# Reshaping a nanobody against a DUF4198 protein

The target is a DUF4198 domain-containing protein from Acidobacteriota, or possibly one domain of it.

Target sequence: MIKRCLLLLSFVTLAAASNFHIDLYQPTIVNGTTLKPGEARLELKENKAVLKQGKTTVEALVKVENAREKFPYTTVGYKEANHQIKDICLAGTTTRLVFE

Starting nanobody, numbered sequentially rather than by an antibody scheme: QVQLQESGGGLVQAGGSLRLSCAASGNIIRVLIGGWYRQAPGKEREFVASIARDGTAVYADSVKGRFTISRDNAKNTVYLQMNSLKPEDTAVYYCAVDVYYSGSGSPPQLYWGQGTQVTVSS

Structure prediction before any mutation:
């Protein structure tokens, strides 16, 4: 009983969104949608990244990786050919989000 | 580790043209995305243009049709051809590049040039 209640509280806590402010310095394609350079908000829900910029919302599946050290600043990485996002390293966390 | 050499700025009359260059050197394998930003006095830095490795280019609305971004991948160099220049284009222009390192795990990093002044007189 008590462990199940604690697990439910933990699940509710894990289901609560983690919100991050991201500065995009390049046009950035996420799941077929292009985000403009500028501020965006990232909400992480388990293995789904929700990116919001103005009236634009895009969702993408991500693999969550954990670095050994906290990232000192947020970085956005790109794939080889185009403006498609590869990953995000989140400032002040050990969290790296790998897209697609 | 990565150095960006910007050139091509200067003073030009309205309606004139300038070509900016940004050469990346150091321990990089290739430039993934090259871009140009500008900052006028008292204003925030703003996006001008960006070009991906496949040649896909994106422009700010204020420069579409007047500016052309291009790249020479063999030289790790990005160019901005600026035509039909207006006094409103007066700013310090910064090159910004995302670079690729071979191997796993290293995130690409955005590198900035020192800036080059573009002044468009009436």
């Amino acid at each position: 009983m008590i462990k199940r209640c604690l697990l439910l509280l933990s699940f509710v806590t894990l289901a609560a969104a983690s919100n991050f402010h991201i500065d995009l310095y390049q046009p950035t394609i996420v799941n077929g949608t292009t985000l403009k350079p500028g501020e965006a908000r990232l909400e992480l829900k388990e293995n789904k990244a929700v990116l919001k910029q103005g009236k634009t919302t895009v969702e993408a599946l991500v693999k969550v990786e954990n670095a050994r050290e906290k990232f000192p600043y947020t970085t956005v990485g790109y794939k080889e050919a185009n403006h498609q996002i590869k990953d995000i390293c989140l400032a002040g966390t050990t969290t790296r989000l790998v897209f697609e | 580790q990565v150095q960006l050499q910007e050139s091509g700025g200067g003073l030009v009359q309205a309606g004139g043209s300038l070509r900016l260059s940004c050469a990346a050197s150091g321990n990089i394998i290739r430039v993934l995305i090259g871009g140009w930003y500008r900052q006028a006095p008292g204003k925030e830095r703003e996006f001008v243009a960006s070009i991906a490795r496949d040649g896909t280019a994106v422009y700010a609305d204020s420069v579409k049709g007047r500016f052309t971004i291009s790249r020479d991948n063999a030289k790790n160099t990005v160019y901005l051809q600026m035509n039909s220049l207006k006094p409103e284009d007066t700013a310090v222009y910064y090159c910004a590049v995302d670079v690729y390192y071979s191997g796993s795990g290293s995130p690409p990093q955005l590198y900035w040039g020192q800036g080059t002044q573009v002044t468009v007189s009436s």

All structures and effects on binding described here were predicted by computer, and none was measured.

## 1. I51Q

The first mutant replaced Ile51 in the nanobody's CDR2, which only grazed the target's His83. The complex with I51Q was predicted to be about as tight as the starting one, which remained the baseline. Gln51 grazed the same histidine, suggesting that this side chain contributed little to the interface.

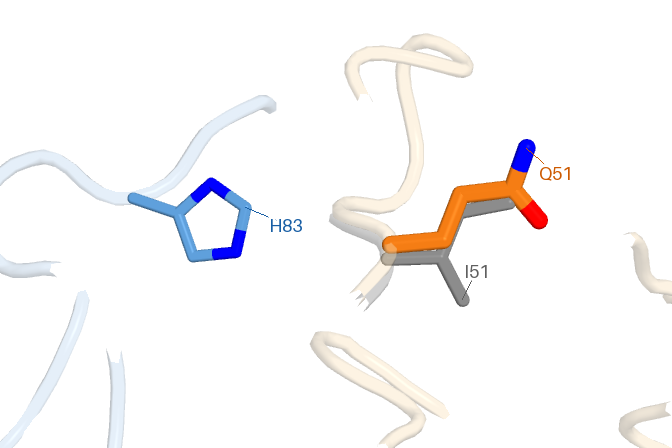
I51Q beside the target's His83, with the old side chain in gray, the new one in orange and target residues in blue. In every panel, a dashed line is a polar contact in that particular model; the text goes by what most predictions agree on, which may be fewer bonds.

## 2. L32F/A52G

Leu32 in CDR1 rested against the target's Glu80, and Ala52 in CDR2 against its Asn82 and His83. The L32F/A52G variant showed greatly reduced predicted binding and could not be placed reliably on the target. Phenylalanine may have crowded the site, or glycine may have removed a useful methyl group and loosened the loop.

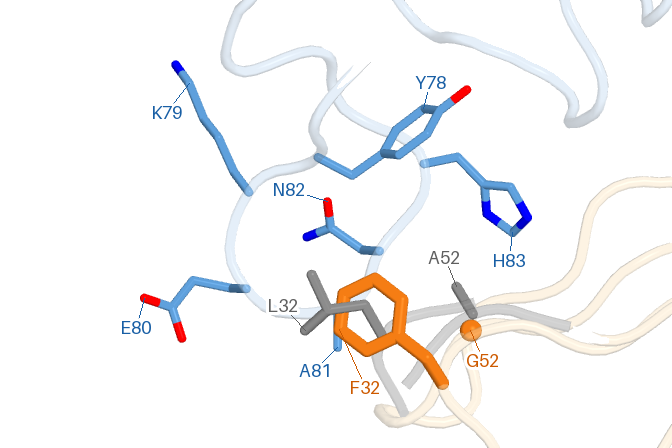
L32F/A52G with the target's stretch from Tyr78 to His83.

## 3. I33E

Ile33 in CDR1 nestled among the target's Gln26, Tyr78 and His83. I33E was predicted to be highly detrimental to binding, and no trustworthy arrangement of the complex emerged. Burying a carboxylate costs it its surrounding water, so this sheltered spot probably suited a hydrophobic side chain much better.

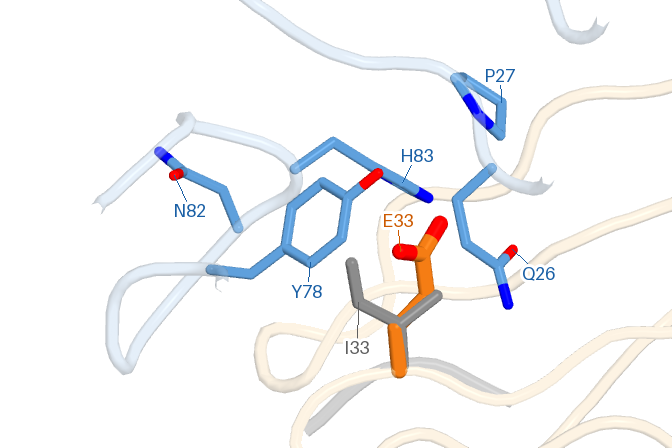
I33E laid onto the baseline pose, near the target's Gln26, Tyr78 and His83.

## 4. L32I/Q109T

This mutant replaced Leu32, next to the target's Glu80, and Gln109 in CDR3, which hydrogen-bonded to the target's Tyr73. With L32I/Q109T, the modelled association improved, and this design became the baseline.

Ile32 reached Tyr78 as well as Glu80, while Thr109 made no lasting contact. CDR2 also adjusted: Asp54 gained hydrogen bonds to the backbone of the target's Glu80 and Asn82, and Thr56 met Asn82, although Arg53 let go of Ala81 and Ala52 of His83. Isoleucine's branching near the backbone may have improved the fit, but neither replacement was tested alone.

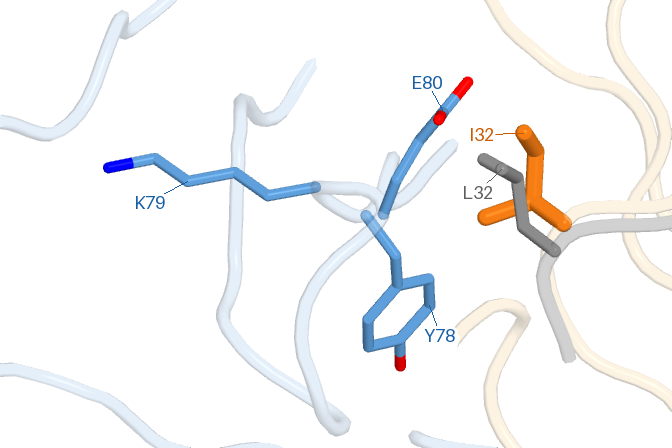
L32I beside the target's Tyr78, Lys79 and Glu80.

## 5. S50R/P107R

Ser50 in CDR2 hydrogen-bonded to the target's His83, while Pro107 in CDR3 brushed its Thr75 and Cys89. The complex with S50R/P107R was predicted to be far looser than the baseline, and its geometry was uncertain. A long, charged arginine may not have fitted in the serine's place, though losing the proline could also have unsettled CDR3.

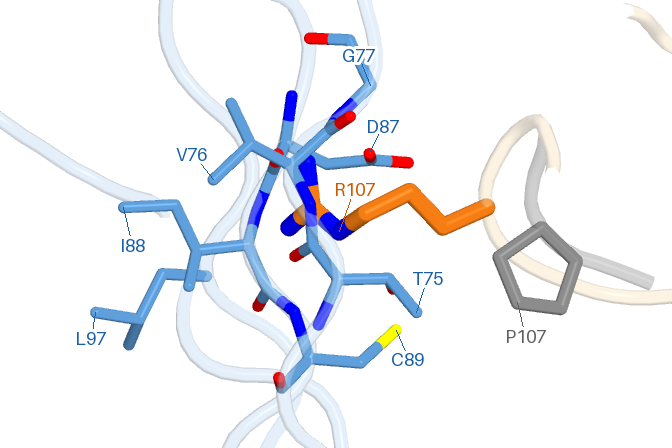
P107R laid onto the baseline pose, near target residues including Thr75, Asp87 and Cys89.

## 6. S50Y

Here Ser50, the hydrogen-bond partner of the target's His83, was replaced alone. The S50Y variant showed sharply reduced binding in the prediction, with no dependable binding orientation. Tyrosine kept a hydroxyl but carried it at the far end of a large ring. As with arginine, the likely problem was lack of room.

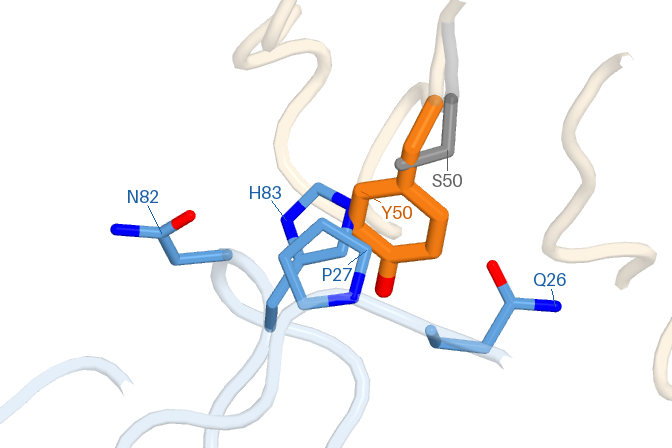
S50Y laid onto the baseline pose, near the target's Gln26, Pro27, Asn82 and His83.

## 7. V58L/P107Y

Val58 in CDR2 lay against the target's Pro27, and Pro107 sat at the fringe of its Thr75 and Cys89. V58L/P107Y was predicted to be very detrimental to binding.

Leu58 added a contact with His83 and Tyr107 found the target's Arg96, but the nanobody shifted. Ile32 lost Tyr78, and Asp54 traded its hydrogen bonds to Glu80 and Asn82 for one to Ala81. Either replacement might have pulled the nanobody out of its better fit.

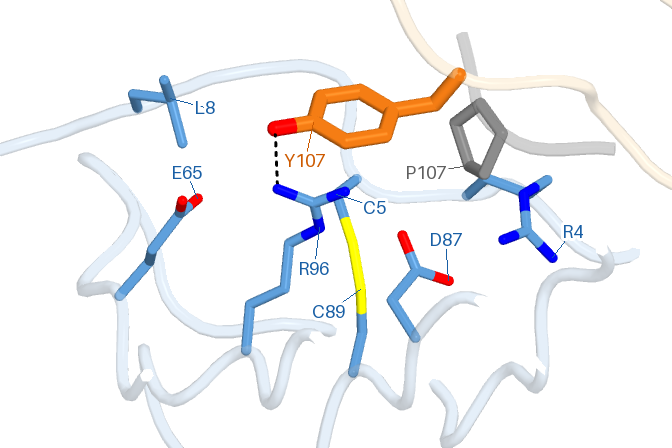
P107Y among target residues including Asp87, Cys89 and Arg96.

## 8. I33L/D54Q

Ile33 sat among the target's Gln26, Tyr78 and His83, while Asp54 in CDR2 touched its Ala81 and hydrogen-bonded to the backbone on either side. With I33L/D54Q, the predicted association deteriorated severely, leaving no credible pose. Leucine has isoleucine's size but a different shape, and glutamine is longer than aspartate and uncharged. Either difference could have spoiled a close fit.

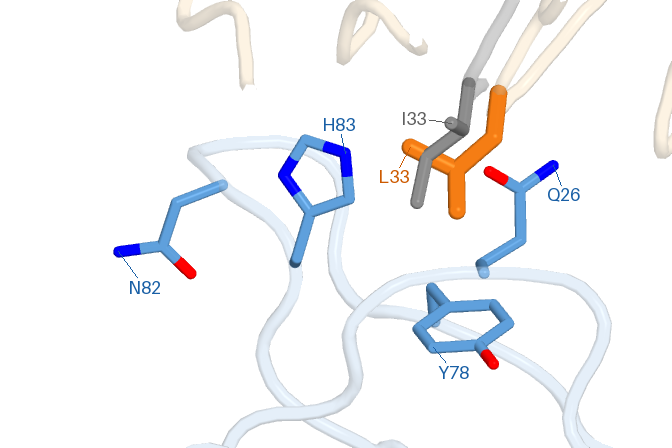
I33L with the target's Gln26, Tyr78, Asn82 and His83.

## 9. I32L/P108G

This mutant returned Ile32, which touched the target's Tyr78 and Glu80, to leucine, and replaced Pro108 in CDR3, which leaned on the target's Gly77. The complex with I32L/P108G was expected to be much looser than the baseline.

Leu32 kept only Glu80, and Gly108 merely skimmed Val76 and Gly77. CDR2 slid back toward its starting contacts even with Thr109 present, hinting that Ile32 had supported the adjustment. Swapping rigid proline for flexible glycine may have added to the loss.

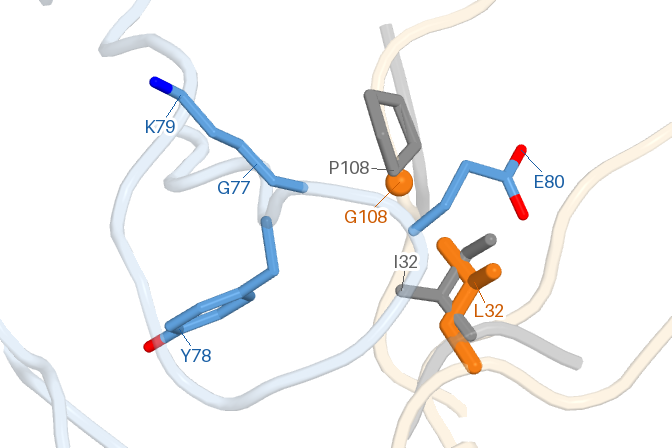
I32L/P108G with the target's Gly77, Tyr78, Lys79 and Glu80.

## 10. Y100F

Tyr100 in CDR3 made only glancing contact with the target's Lys86. The Y100F variant showed reduced predicted binding, and Phe100 had no consistent partner on the target. Only a hydroxyl had been removed, so a polar group may be useful here, although such a faint contact explains little.

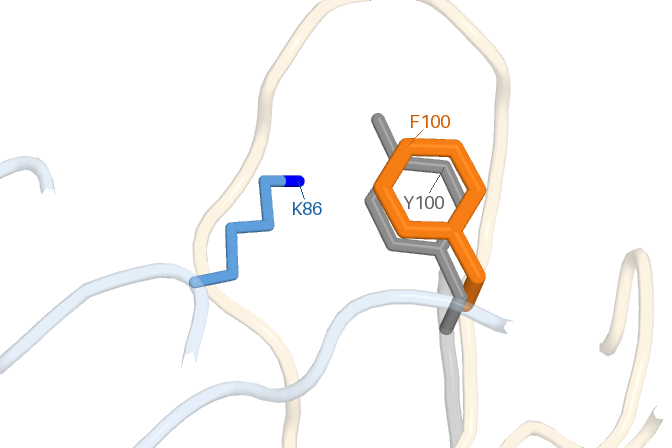
Y100F near the target's Lys86.

## 11. I32R/T56Y

Ile32 lay against the target's Tyr78 and Glu80, and Thr56 in CDR2 against its Asn82. I32R/T56Y was predicted to be strongly detrimental, and the nanobody found no convincing position. Arginine might in principle have paired with Glu80, but both replacements put long or bulky side chains where compact ones had been, and either may have overfilled its site.

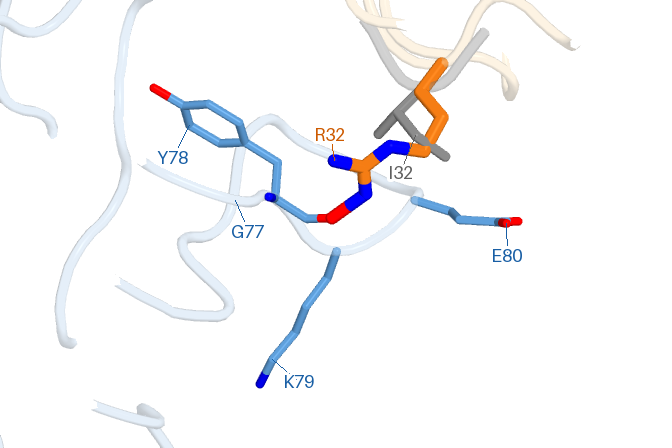
I32R with the target's Gly77, Tyr78, Lys79 and Glu80.

## 12. R53S

Arg53 in CDR2 lay along the target's Glu80 and formed a salt bridge with it. With R53S, the computed association deteriorated. Ser53 still touched Glu80, but the salt bridge was gone, as was the backbone hydrogen bond between neighboring Asp54 and Glu80. The cost could have come from losing arginine's bulk as much as its charge.

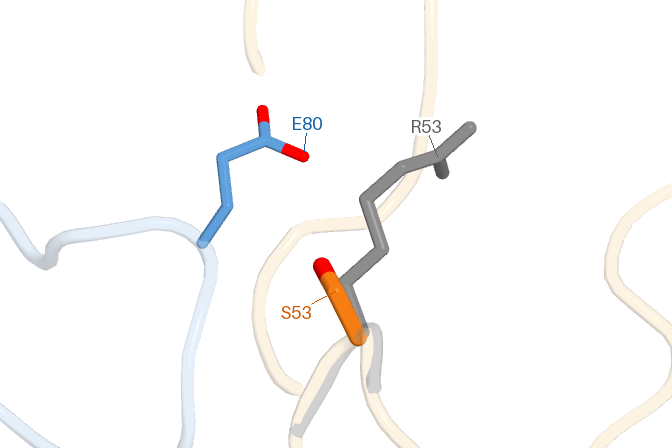
R53S beside the target's Glu80.

## 13. V58I

Val58, resting on the target's Pro27, was lengthened by a single carbon. The complex with V58I was predicted to be tighter, and it became the new baseline. Ile58 kept Pro27 and also reached His83, while the nanobody's Tyr100 gained a hydrogen bond to Lys86.

Isoleucine probably filled a small gap while preserving valine's branching. Leucine had reached the same residues in mutant 7, where its different shape or the accompanying P107Y may have outweighed any benefit.

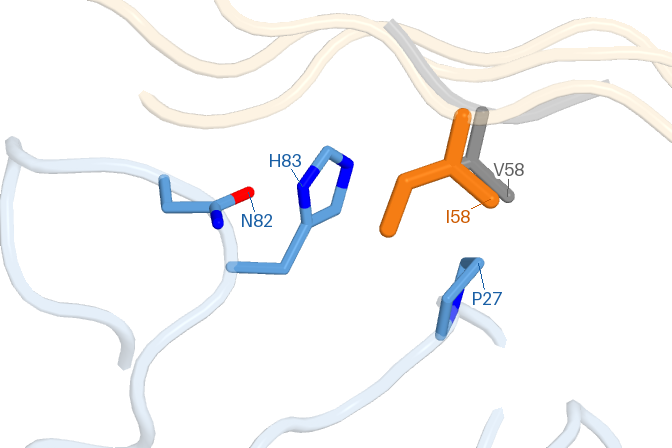
V58I with the target's Pro27, Asn82 and His83.

## 14. I51H/P108S

Ile51 lightly touched the target's His83, and Pro108 sat against its Gly77. The I51H/P108S variant showed much weaker modelled binding.

His51 remained marginal, Ser108 only brushed the target from Val76 to Tyr78, and neighboring Pro107 lost contact with Cys89. Small gains by Ile32 and Ser50 evidently did not compensate. Since position 51 had tolerated glutamine and both mutants lacking Pro108 fared badly, the proline was the likelier cause, though it was never replaced alone.

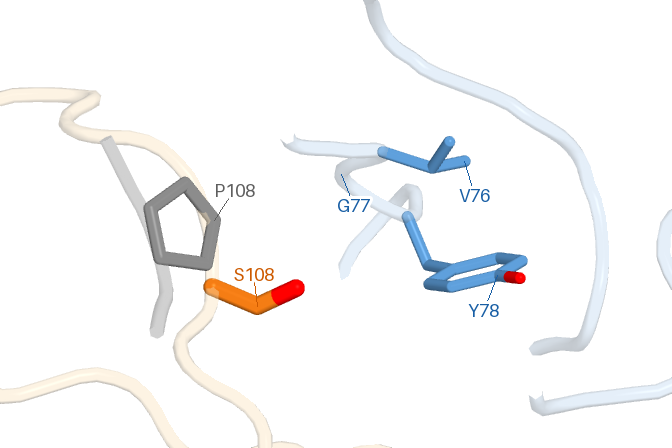
P108S beside the target's Val76, Gly77 and Tyr78.

## 15. L110S

Leu110 in CDR3 lay against the target's Tyr25. L110S was predicted to be beneficial for binding and was carried forward as the baseline.

Ser110 still touched Tyr25. Elsewhere, Ser50 gained a hydrogen bond to the target's Gln26 and a contact with Pro27, and Ala52 regained His83, while Tyr100 lost its bond to Lys86 and Pro107 its contact with Cys89. The smaller side chain may have let the center of the interface settle closer.

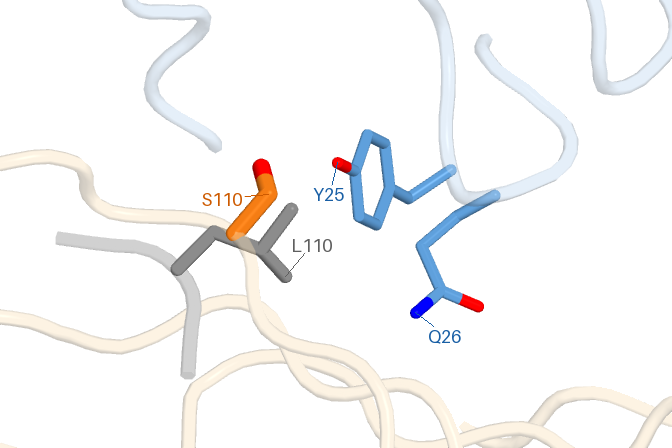
L110S with the target's Tyr25 and Gln26.

## 16. I58W

Ile58 bridged the target's Pro27 and His83. With I58W, the predicted association deteriorated steeply. Trp58 kept both contacts and added the target's Thr34, but the nanobody moved, and Ser50 lost its hold on Gln26 and Pro27. The gap that accommodated isoleucine was apparently too small for an indole ring.

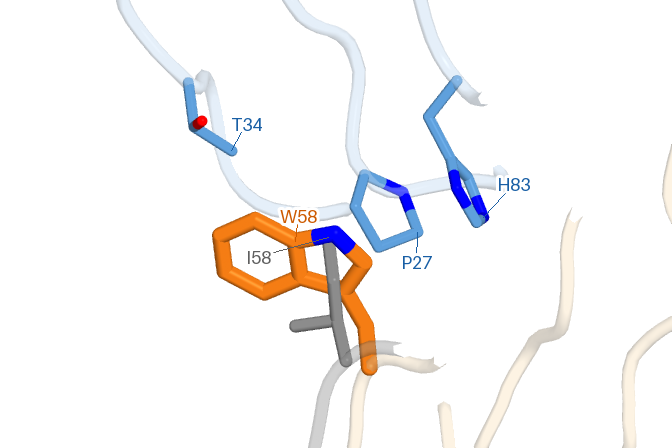
I58W with the target's Pro27, Thr34 and His83.

## 17. R53Y/Y100E

In this baseline, Arg53 touched the target's Glu80 without a salt bridge, and Tyr100 had no stable partner. The complex with R53Y/Y100E was predicted to be tighter, and both replacements were kept.

Tyr53 stayed against Glu80, and the nanobody's Arg30 and Asp54 gained close contact with that residue too. A broad ring may have supplied the bulk that serine lacked. Glu100 made no persistent contact, so its role was unexplained, and the gain could not be assigned to either replacement alone.

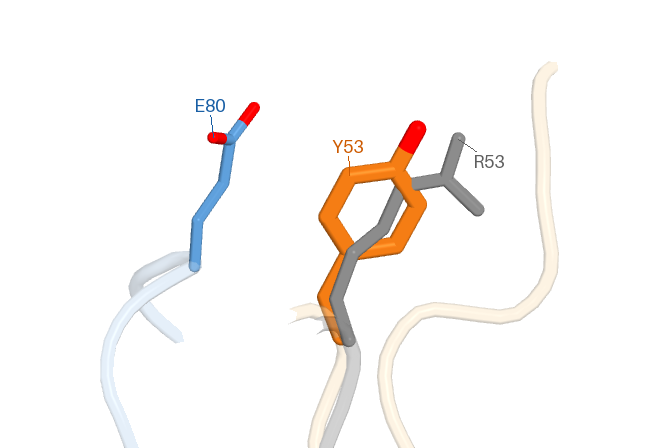
R53Y beside the target's Glu80.

## What this target wants

The best design carried L32I/R53Y/V58I/Y100E/Q109T/L110S. It was predicted to bind far better than the starting nanobody, with a confidently modelled interface.

Final sequence: QVQLQESGGGLVQAGGSLRLSCAASGNIIRVIIGGWYRQAPGKEREFVASIAYDGTAIYADSVKGRFTISRDNAKNTVYLQMNSLKPEDTAVYYCAVDVEYSGSGSPPTSYWGQGTQVTVSS

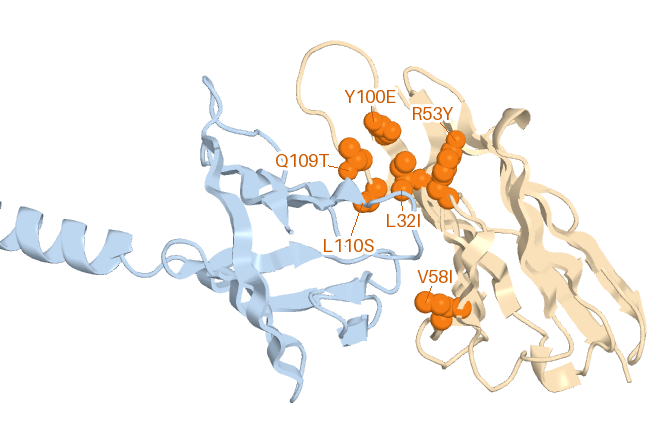
The final complex, with the target in pale blue, the nanobody in pale orange and side chains that differ from the start as orange spheres.

The predictions favor a close fit to two stretches of the target, Tyr25 to Pro27 and Tyr78 to His83. Compact, branched hydrophobic side chains suit this surface: the nanobody's Ile32 against Tyr78, Ile33 among Gln26, Tyr78 and His83, and Ile58 across Pro27 and His83. Position 50 is best kept small and polar, with serine hydrogen-bonding to Gln26 and His83, and Ala52 sits close by against Asn82 and His83.

Around the target's Glu80, the favored arrangement has a salt bridge from Arg30, a large side chain at position 53 that need not be charged, and Asp54 bonding to the target's backbone. In CDR3, the predictions favor serine over leucine at position 110 and, less certainly, keeping Pro107 and Pro108. Tyr37, Phe47, Asp98 and Trp112 of the nanobody also line the interface, but were never varied.

The replacements to avoid are bulk at position 50, a large ring at 58, a negative charge at 33 and a small side chain at 53. Long or aromatic residues at 32 are also suspect, though they were tried only in pairs. Reaching additional target residues did not pay in these predictions when it pushed the nanobody off its central contacts.